# Substitutions in a minibinder against Csa5

The target is a Csa5-family CRISPR-associated protein from Methanocaldococcus.

Target sequence: MKFIEEFNGLIKMLRFFVRTKNFSYIDRIGNALTYEPVEVAIKDALRDFQSLHNSAKTEDGKKVIYDKQTNKPIYLPSIPSSEEVEAFLKKAKEDISYARKLAIFALTIPQKGGEE

Starting binder: MSREELKERIKELARRLAELWKELIRLDKEGASKEEKREVDEEFDEVYDELKELSKKLGIMIVPKEEYKKVRKSGDEEMVEEIVEEFLEVVDQ

In silico complex, binder last:
């Protein structure tokens, strides 16, 4: 299975933070020299993302928050499964380059700007 | 140019960019000189600029050139293929 397919949930979550101008998690993951900061950053990101899901409104069956400046909807991708997270962390613990790979995919995959 | 013609041109440019990107990775691994890489670097920049301009017409924002440098430094040609494949899917949406 390709990396982007195997870790799609994590990539989409991190892309969401990038899209909403929060680069802290992706910087921590991509610049990590050892495993522990990667684990902490991913767990912090998941906690924040769960909090966003809990507070988000549901419109047409989709979780949404609104951009303060544009008042346009930003749809939340699904929370990554615990199975996916555990699989990624195992790989990153064995080979720290997986953390950089995750961060690169979250930053380098083109996204349609602001438009559904 | 029709919307479908625009999509096809964008996909063509993306595939060309992928080939140039992989060639630069190979040249880096071979220890090629800056002069040996210059023509490939120049064509990469030209293709990137056209791809960026045309993608804007579909509302697609492409990654900054700085991020391409990170992928190039990684030496991971498979990552290039995965990035371009994902982009091609975005274009077809």
């Amino acid at each position: 299975m390709k990396f982007i397919e195997e870790f799609n949930g994590l990539i989409k979550m991190l892309r969401f933070f990038v899209r909403t101008k929060n680069f802290s998690y992706i910087d921590r993951i991509g610049n990590a020299l050892t495993y522990e900061p990667v684990e902490v950053a991913i767990k912090d990101a998941l906690r924040d993302f769960q909090s966003l899901h809990n507070s988000a409104k549901t419109e047409d069956g989709k979780k949404v928050i609104y951009d303060k400046q544009t008042n346009k909807p930003i749809y939340l991708p699904s929370i990554p499964s615990s199975e996916e997270v555990e699989a990624f962390l195992k790989k990153a613990k064995e080979d720290i380059s997986y953390a950089r790979k995750l961060a690169i995919f979250a930053l380098t995959i083109p996204q349609k700007g602001g438009e559904e | 140019m029709s919307r479908e013609e625009l999509k096809e041109r964008i996909k063509e440019l993306a595939r060309r960019l992928a080939e140039l990107w992989k060639e630069l990775i190979r040249l880096d691994k071979e220890g090629a000189s800056k002069e040996e890489k210059r023509e490939v670097d120049e064509e990469f920049d030209e293709v990137y600029d056209e791809l960026k301009e045309l993608s804007k017409k579909l509302g697609i924002m492409i990654v900054p050139k700085e991020e391409y440098k990170k992928v190039r430094k990684s030496g991971d040609e498979e990552m290039v293929e995965e990035i371009v494949e994902e982009f091609l899917e975005v274009v077809d949406q």

All structures and binding effects described here are computed predictions, not laboratory measurements.

## E67L

Bearing the E67L substitution, the binder is predicted to bind more strongly. The starting design has no reliable placement on the target, but L67, in the binder's third helix, now rests against target L107 and T108. Leucine probably suits this largely nonpolar patch better than a charged glutamate. This variant becomes the reference, the design that further substitutions build on and are compared with.

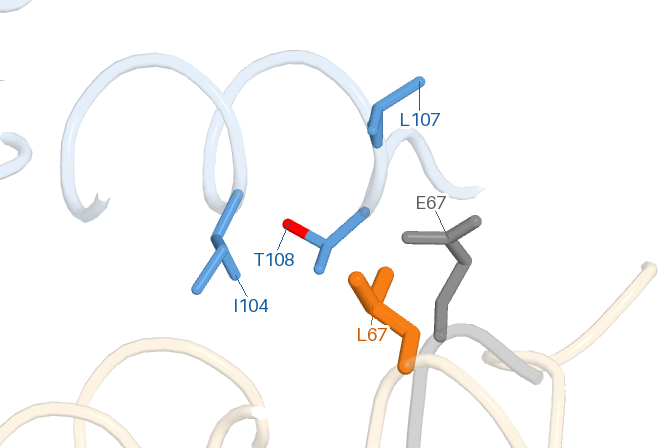
E67L near target I104, L107 and T108, with the old side chain gray, the new one orange and target residues blue. In every panel, a dashed line is a polar contact in that particular model; the description keeps to bonds found in a majority of the models.

## I83V

With I83V, predicted affinity falls sharply. I83, in the binder's fourth helix, sits against target F105 and T108, and with valine the binder no longer settles into a clear position. The shorter side chain may not reach far enough to fill this space.

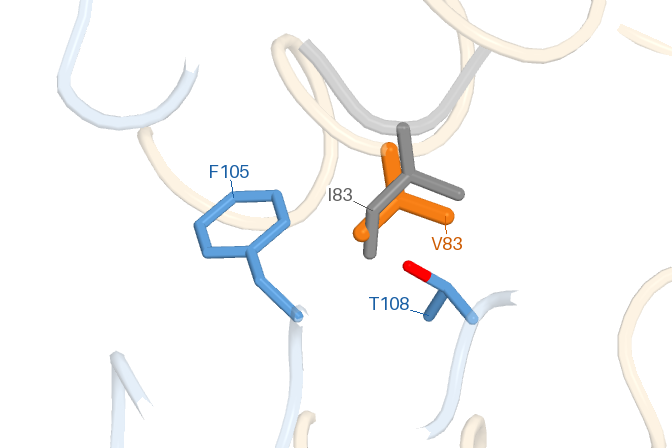
I83V beside target F105 and T108.

## M61E+Y68F+V71W

M61E+Y68F+V71W strengthens modelled binding and becomes the reference. In the third helix, V71 only grazes target I104, whereas W71 spreads over target I26, D27, G30, A103, I104 and L107, hydrogen bonding to N31 and the G30 backbone. F68 meets target T108, where Y68 has no lasting contact. In the binder's loop, E61 loses the backbone hydrogen bond that M61 makes with target Q111.

The broad tryptophan ring, bridging separate stretches of the target, is a plausible contributor, but no substitution here is tested alone.

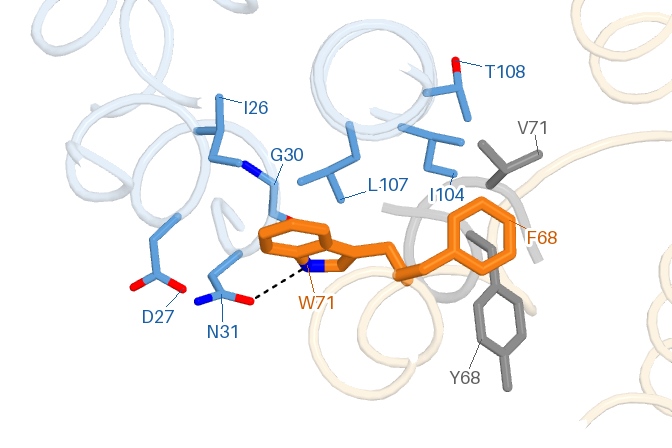
V71W and Y68F, with the old binder laid onto the new pose, near target I26, D27, G30, N31, I104, L107 and T108.

## L67V+I83W

Introducing L67V+I83W is expected to raise binding. W83 trades isoleucine's contact with target F105 for I109, stays against T108 and hydrogen bonds to its backbone, which an isoleucine side chain cannot do. V67 only brushes target L107, where L67 lies against both F23 and L107, and binder K70 loses a salt bridge to target D27. The gains at 83 may outweigh these losses. Both substitutions enter the reference.

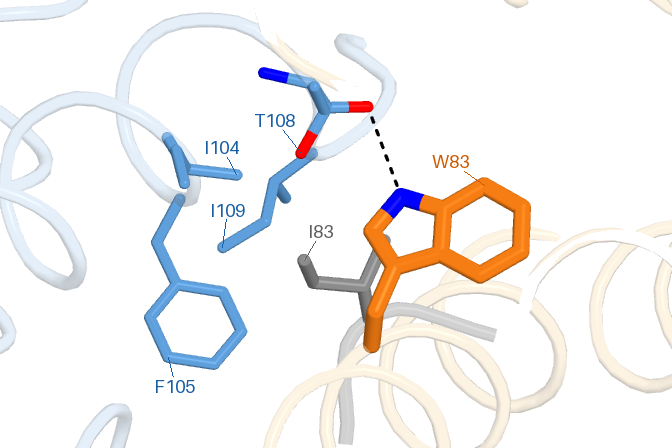
I83W among target I104, F105, T108 and I109.

## E82M

With E82M, the binder is predicted to bind far less strongly, and its placement becomes uncertain. E82, in the fourth helix, nestles against target K2, F3, I4 and F105 and hydrogen bonds to the backbone of F3 and I4. Those residues begin a helix, where exposed backbone NH groups welcome a carboxylate. Methionine probably fails to replace this cap.

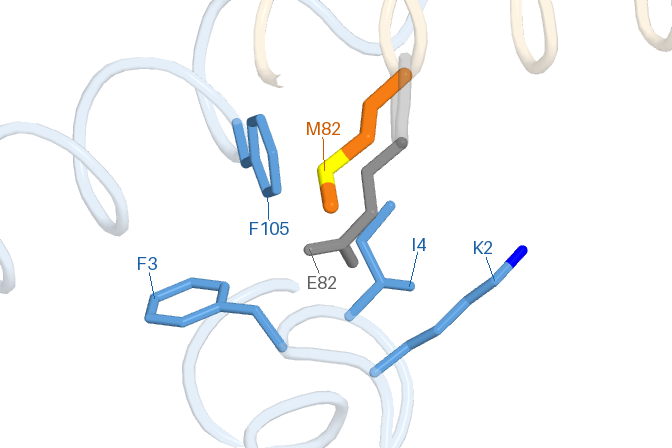
E82M beside target K2, F3, I4 and F105.

## E82I

For E82I, computed affinity is much worse, with no dependable binding position. Isoleucine might seem a match for target F3, I4 and F105, but its side chain cannot accept the hydrogen bonds that glutamate does.

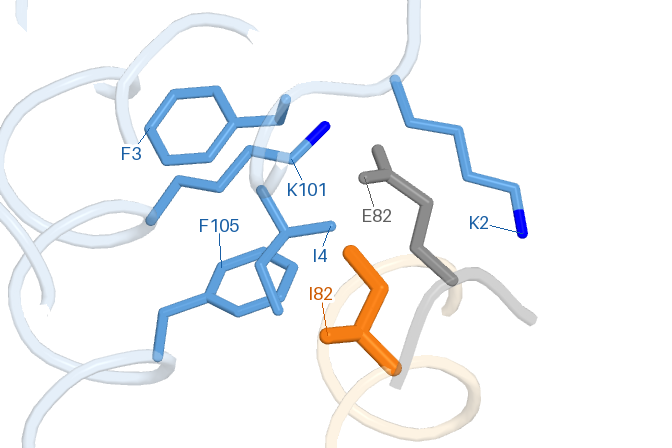
E82I near target K2, F3, I4, K101 and F105.

## W21I+E85D+F87K

W21I+E85D+F87K greatly weakens predicted binding and leaves the complex ill defined. In the reference, W21 in the first helix touches target I104, while in the fourth helix E85 forms a salt bridge with target K2 and F87 lies against target P110. Removing both aromatic side chains could disturb the interface or the binder's own core, though the effects cannot be separated.

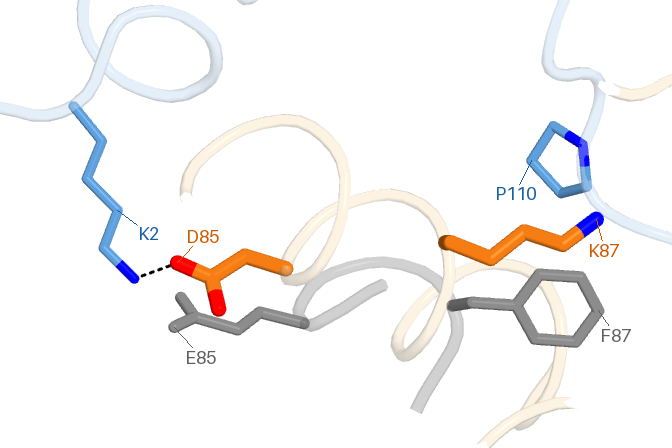
E85D and F87K with target K2 and P110.

## E61F+W71F+V90A

Introducing E61F+W71F+V90A is expected to lower binding substantially. F61 keeps the backbone bond to target Q111 that E61 makes in the current reference, and adds contacts including target V18. F71 still meets target G30, I104 and L107, and A90, in the fourth helix, still meets P110.

However, the binder shifts, gaining some salt bridges while its I60 leaves target K112 and its M79 leaves target F105. Smaller side chains at 71 and 90 may fit less snugly, but the contacts give no clear explanation.

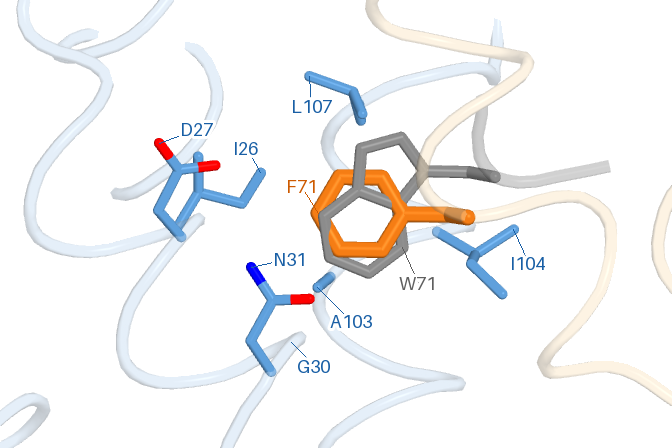
W71F among target I26, D27, G30, N31, A103, I104 and L107.

## E82L

Carrying E82L, the binder is predicted to bind much more weakly and has no trustworthy placement. Leucine, like methionine and isoleucine, lacks the carboxylate that bonds to the backbone of target F3 and I4. Together, these variants suggest that nonpolar bulk cannot stand in for the helix cap.

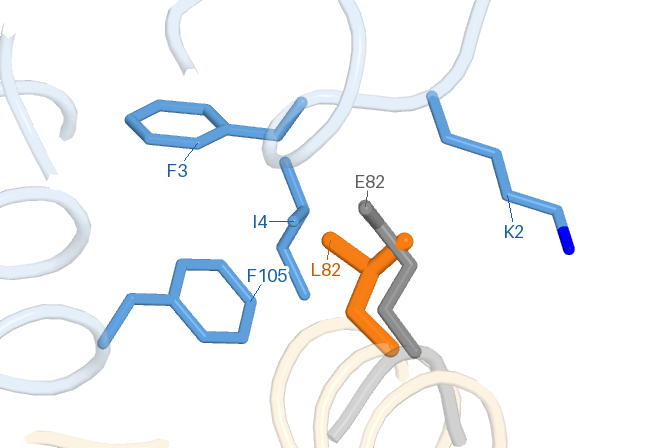
E82L, laid onto the earlier design's pose, beside target K2, F3, I4 and F105.

## G75R+F87L

After G75R+F87L, modelled affinity drops steeply. G75, in a binder loop, skims target I104, while R75 finds no stable partner. L87 still touches target P110, but binder W21, I62 and W83 lose their respective contacts with target I104, P110 and I109. Losing either glycine's flexibility or the ring at 87 could be responsible.

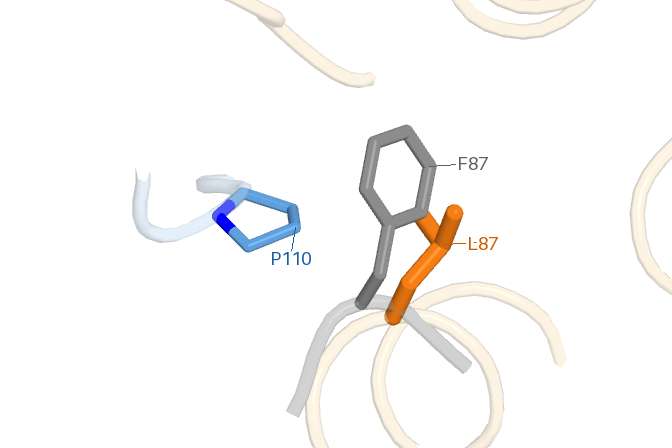
F87L beside target P110.

## I60A+E61M

I60A+E61M markedly weakens computed binding. In the binder's loop, I60 leans on target K112, whereas A60 only grazes P110 and Q111. M61 preserves the backbone bond to target Q111, but binder W83 loses its bond to target T108. Trimming residue 60 may loosen the loop, although M61 could share the blame.

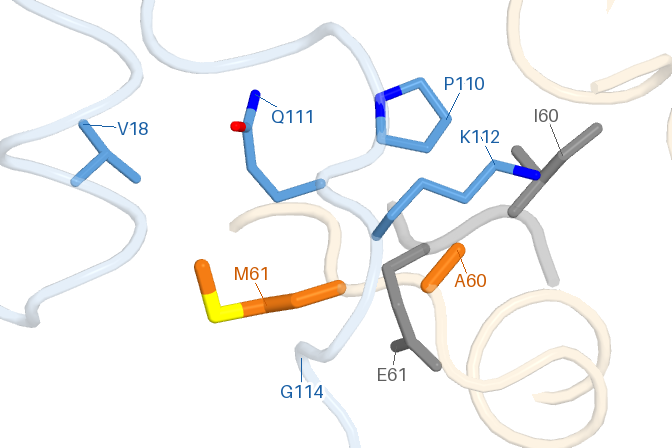
I60A and E61M near target V18, P110, Q111, K112 and G114.

## E85Q+V91A

Introducing E85Q+V91A is expected to leave binding about the same. These fourth-helix substitutions remove the salt bridge from E85 to target K2 and the faint contact from V91 to target K112. Neither seems essential, perhaps because exposed charges are nearly as well served by water. The reference stays as it is.

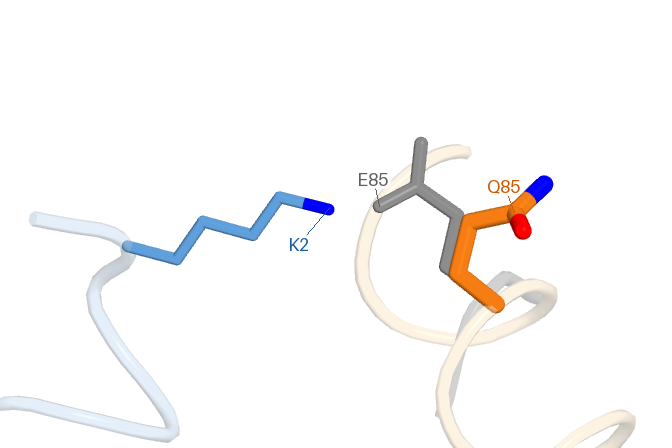
E85Q beside target K2.

## F87M

Bearing F87M, the binder is predicted to bind less strongly. Methionine still reaches target P110, but binder W83 loses contact with target I109, as it does in the variant containing L87. An aromatic ring at 87 may both suit the proline and help position the tryptophan one helical turn away.

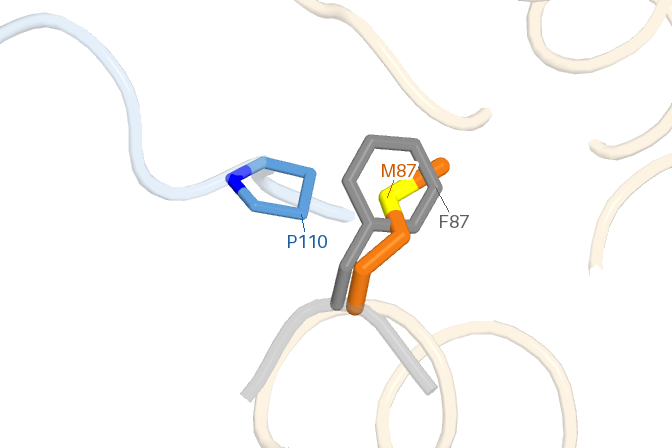
F87M beside target P110.

## E61D+I62M+M79Y

With E61D+I62M+M79Y, predicted affinity worsens. In the loop, D61 adds a salt bridge and a hydrogen bond to target R15, but M62 gives up isoleucine's contact with target P110. In the fourth helix, Y79 gains hydrogen bonds to target T108 and the I104 backbone while losing methionine's contact with K101. The new polar bonds may not repay the lost packing and the cost of shedding water.

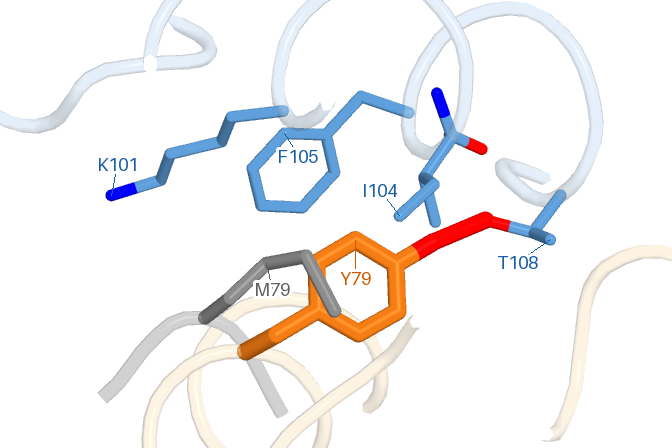
M79Y among target K101, I104, F105 and T108.

## F68S+M79L

F68S+M79L severely weakens modelled binding. L79 retains methionine's contacts with target K101, I104 and F105, but S68 loses phenylalanine's hold on target T108, and binder W83 parts from target I109. The missing ring at 68 looks the likelier cause, though it is not tested separately.

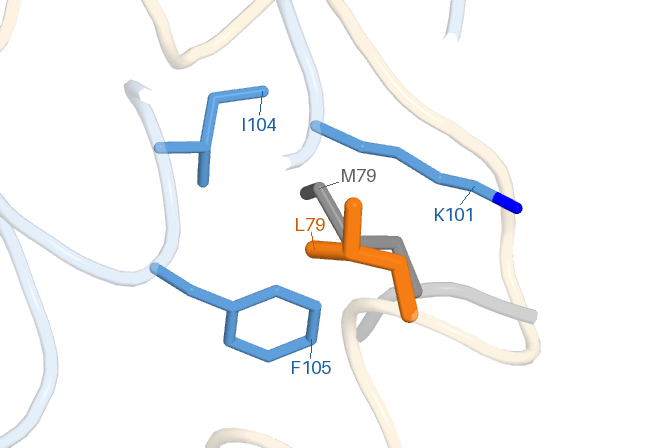
M79L beside target K101, I104 and F105.

## G59S+W83L+Q93N

Introducing G59S+W83L+Q93N is expected to lower binding greatly. L83 touches target F105 and T108, as the original isoleucine does, without tryptophan's hydrogen bond or its reach to I109. At the binder's tail, N93 loses a hydrogen bond to target K112, while S59 in the loop keeps its backbone bond to target G113. The result fits a preference for tryptophan at 83 without proving it.

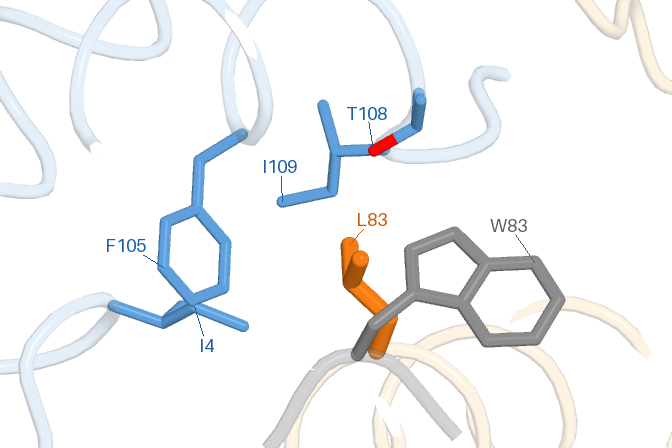
W83L near target I4, F105, T108 and I109.

## V90D

Carrying V90D, the binder is predicted to bind far less strongly. D90 remains against target P110 and gains a hydrogen bond to K112, but binder Q93 loses its own bond to that lysine, and binder E86 leaves target I109. Holding a charge against the nonpolar proline ring is probably costly, and aspartate also tends to destabilize helices.

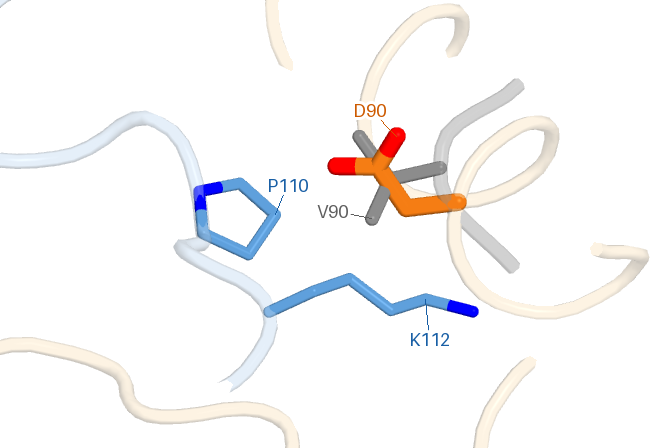
V90D beside target P110 and K112.

## F87Y

With F87Y, computed affinity improves, and the substitution joins the reference. Tyrosine keeps an aromatic ring against target P110. Elsewhere, binder W21 meets target T108, binder I60 reaches P110 and binder E61 hydrogen bonds to target R15, while binder D76 loses a salt bridge to target K101. The added hydroxyl has no evident target partner, so the benefit may be indirect.

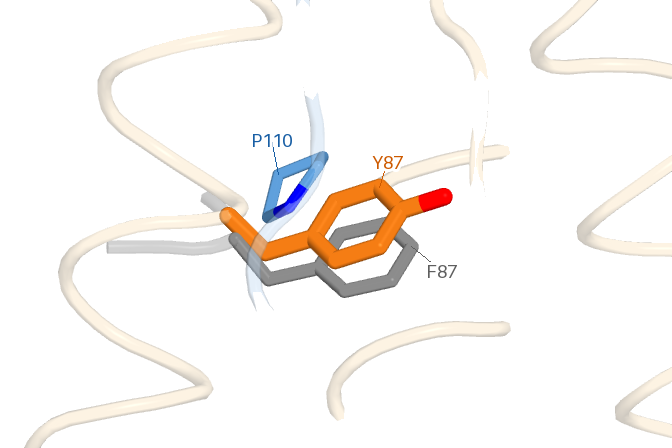
F87Y beside target P110.

## What the target wants from a binder

The best design overall carries M61E+E67V+Y68F+V71W+I83W+F87Y. It has a confidently modelled interface and is predicted to bind far better than the start.

Final binder: MSREELKERIKELARRLAELWKELIRLDKEGASKEEKREVDEEFDEVYDELKELSKKLGIEIVPKEVFKKWRKSGDEEMVEEWVEEYLEVVDQ

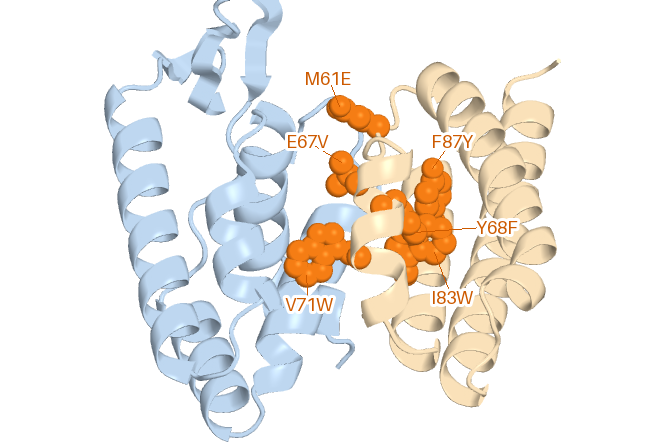
The final complex, with the target pale blue, the binder pale orange and side chains that differ from the start as orange spheres.

The predictions favor large aromatic side chains over the target's helical surface: binder W71 against target G30, N31, I104 and L107, F68 against T108, and W83 against T108 and I109. Each arrives alongside other substitutions, so their individual shares are uncertain. Single substitutions give firmer support to glutamate at binder position 82, capping the helix at target F3 and I4, and to an aromatic at 87 against target P110, with tyrosine the best tried.

Around these, the predictions favor nonpolar side chains at binder positions 60, 62, 67 and 90, and a loop whose backbone pairs with target Q111 and G113. The salt bridge to target K2 appears dispensable. They disfavor nonpolar replacements at 82, a smaller side chain at 83, aspartate at 90, and variants that give up close packing for extra polar contacts.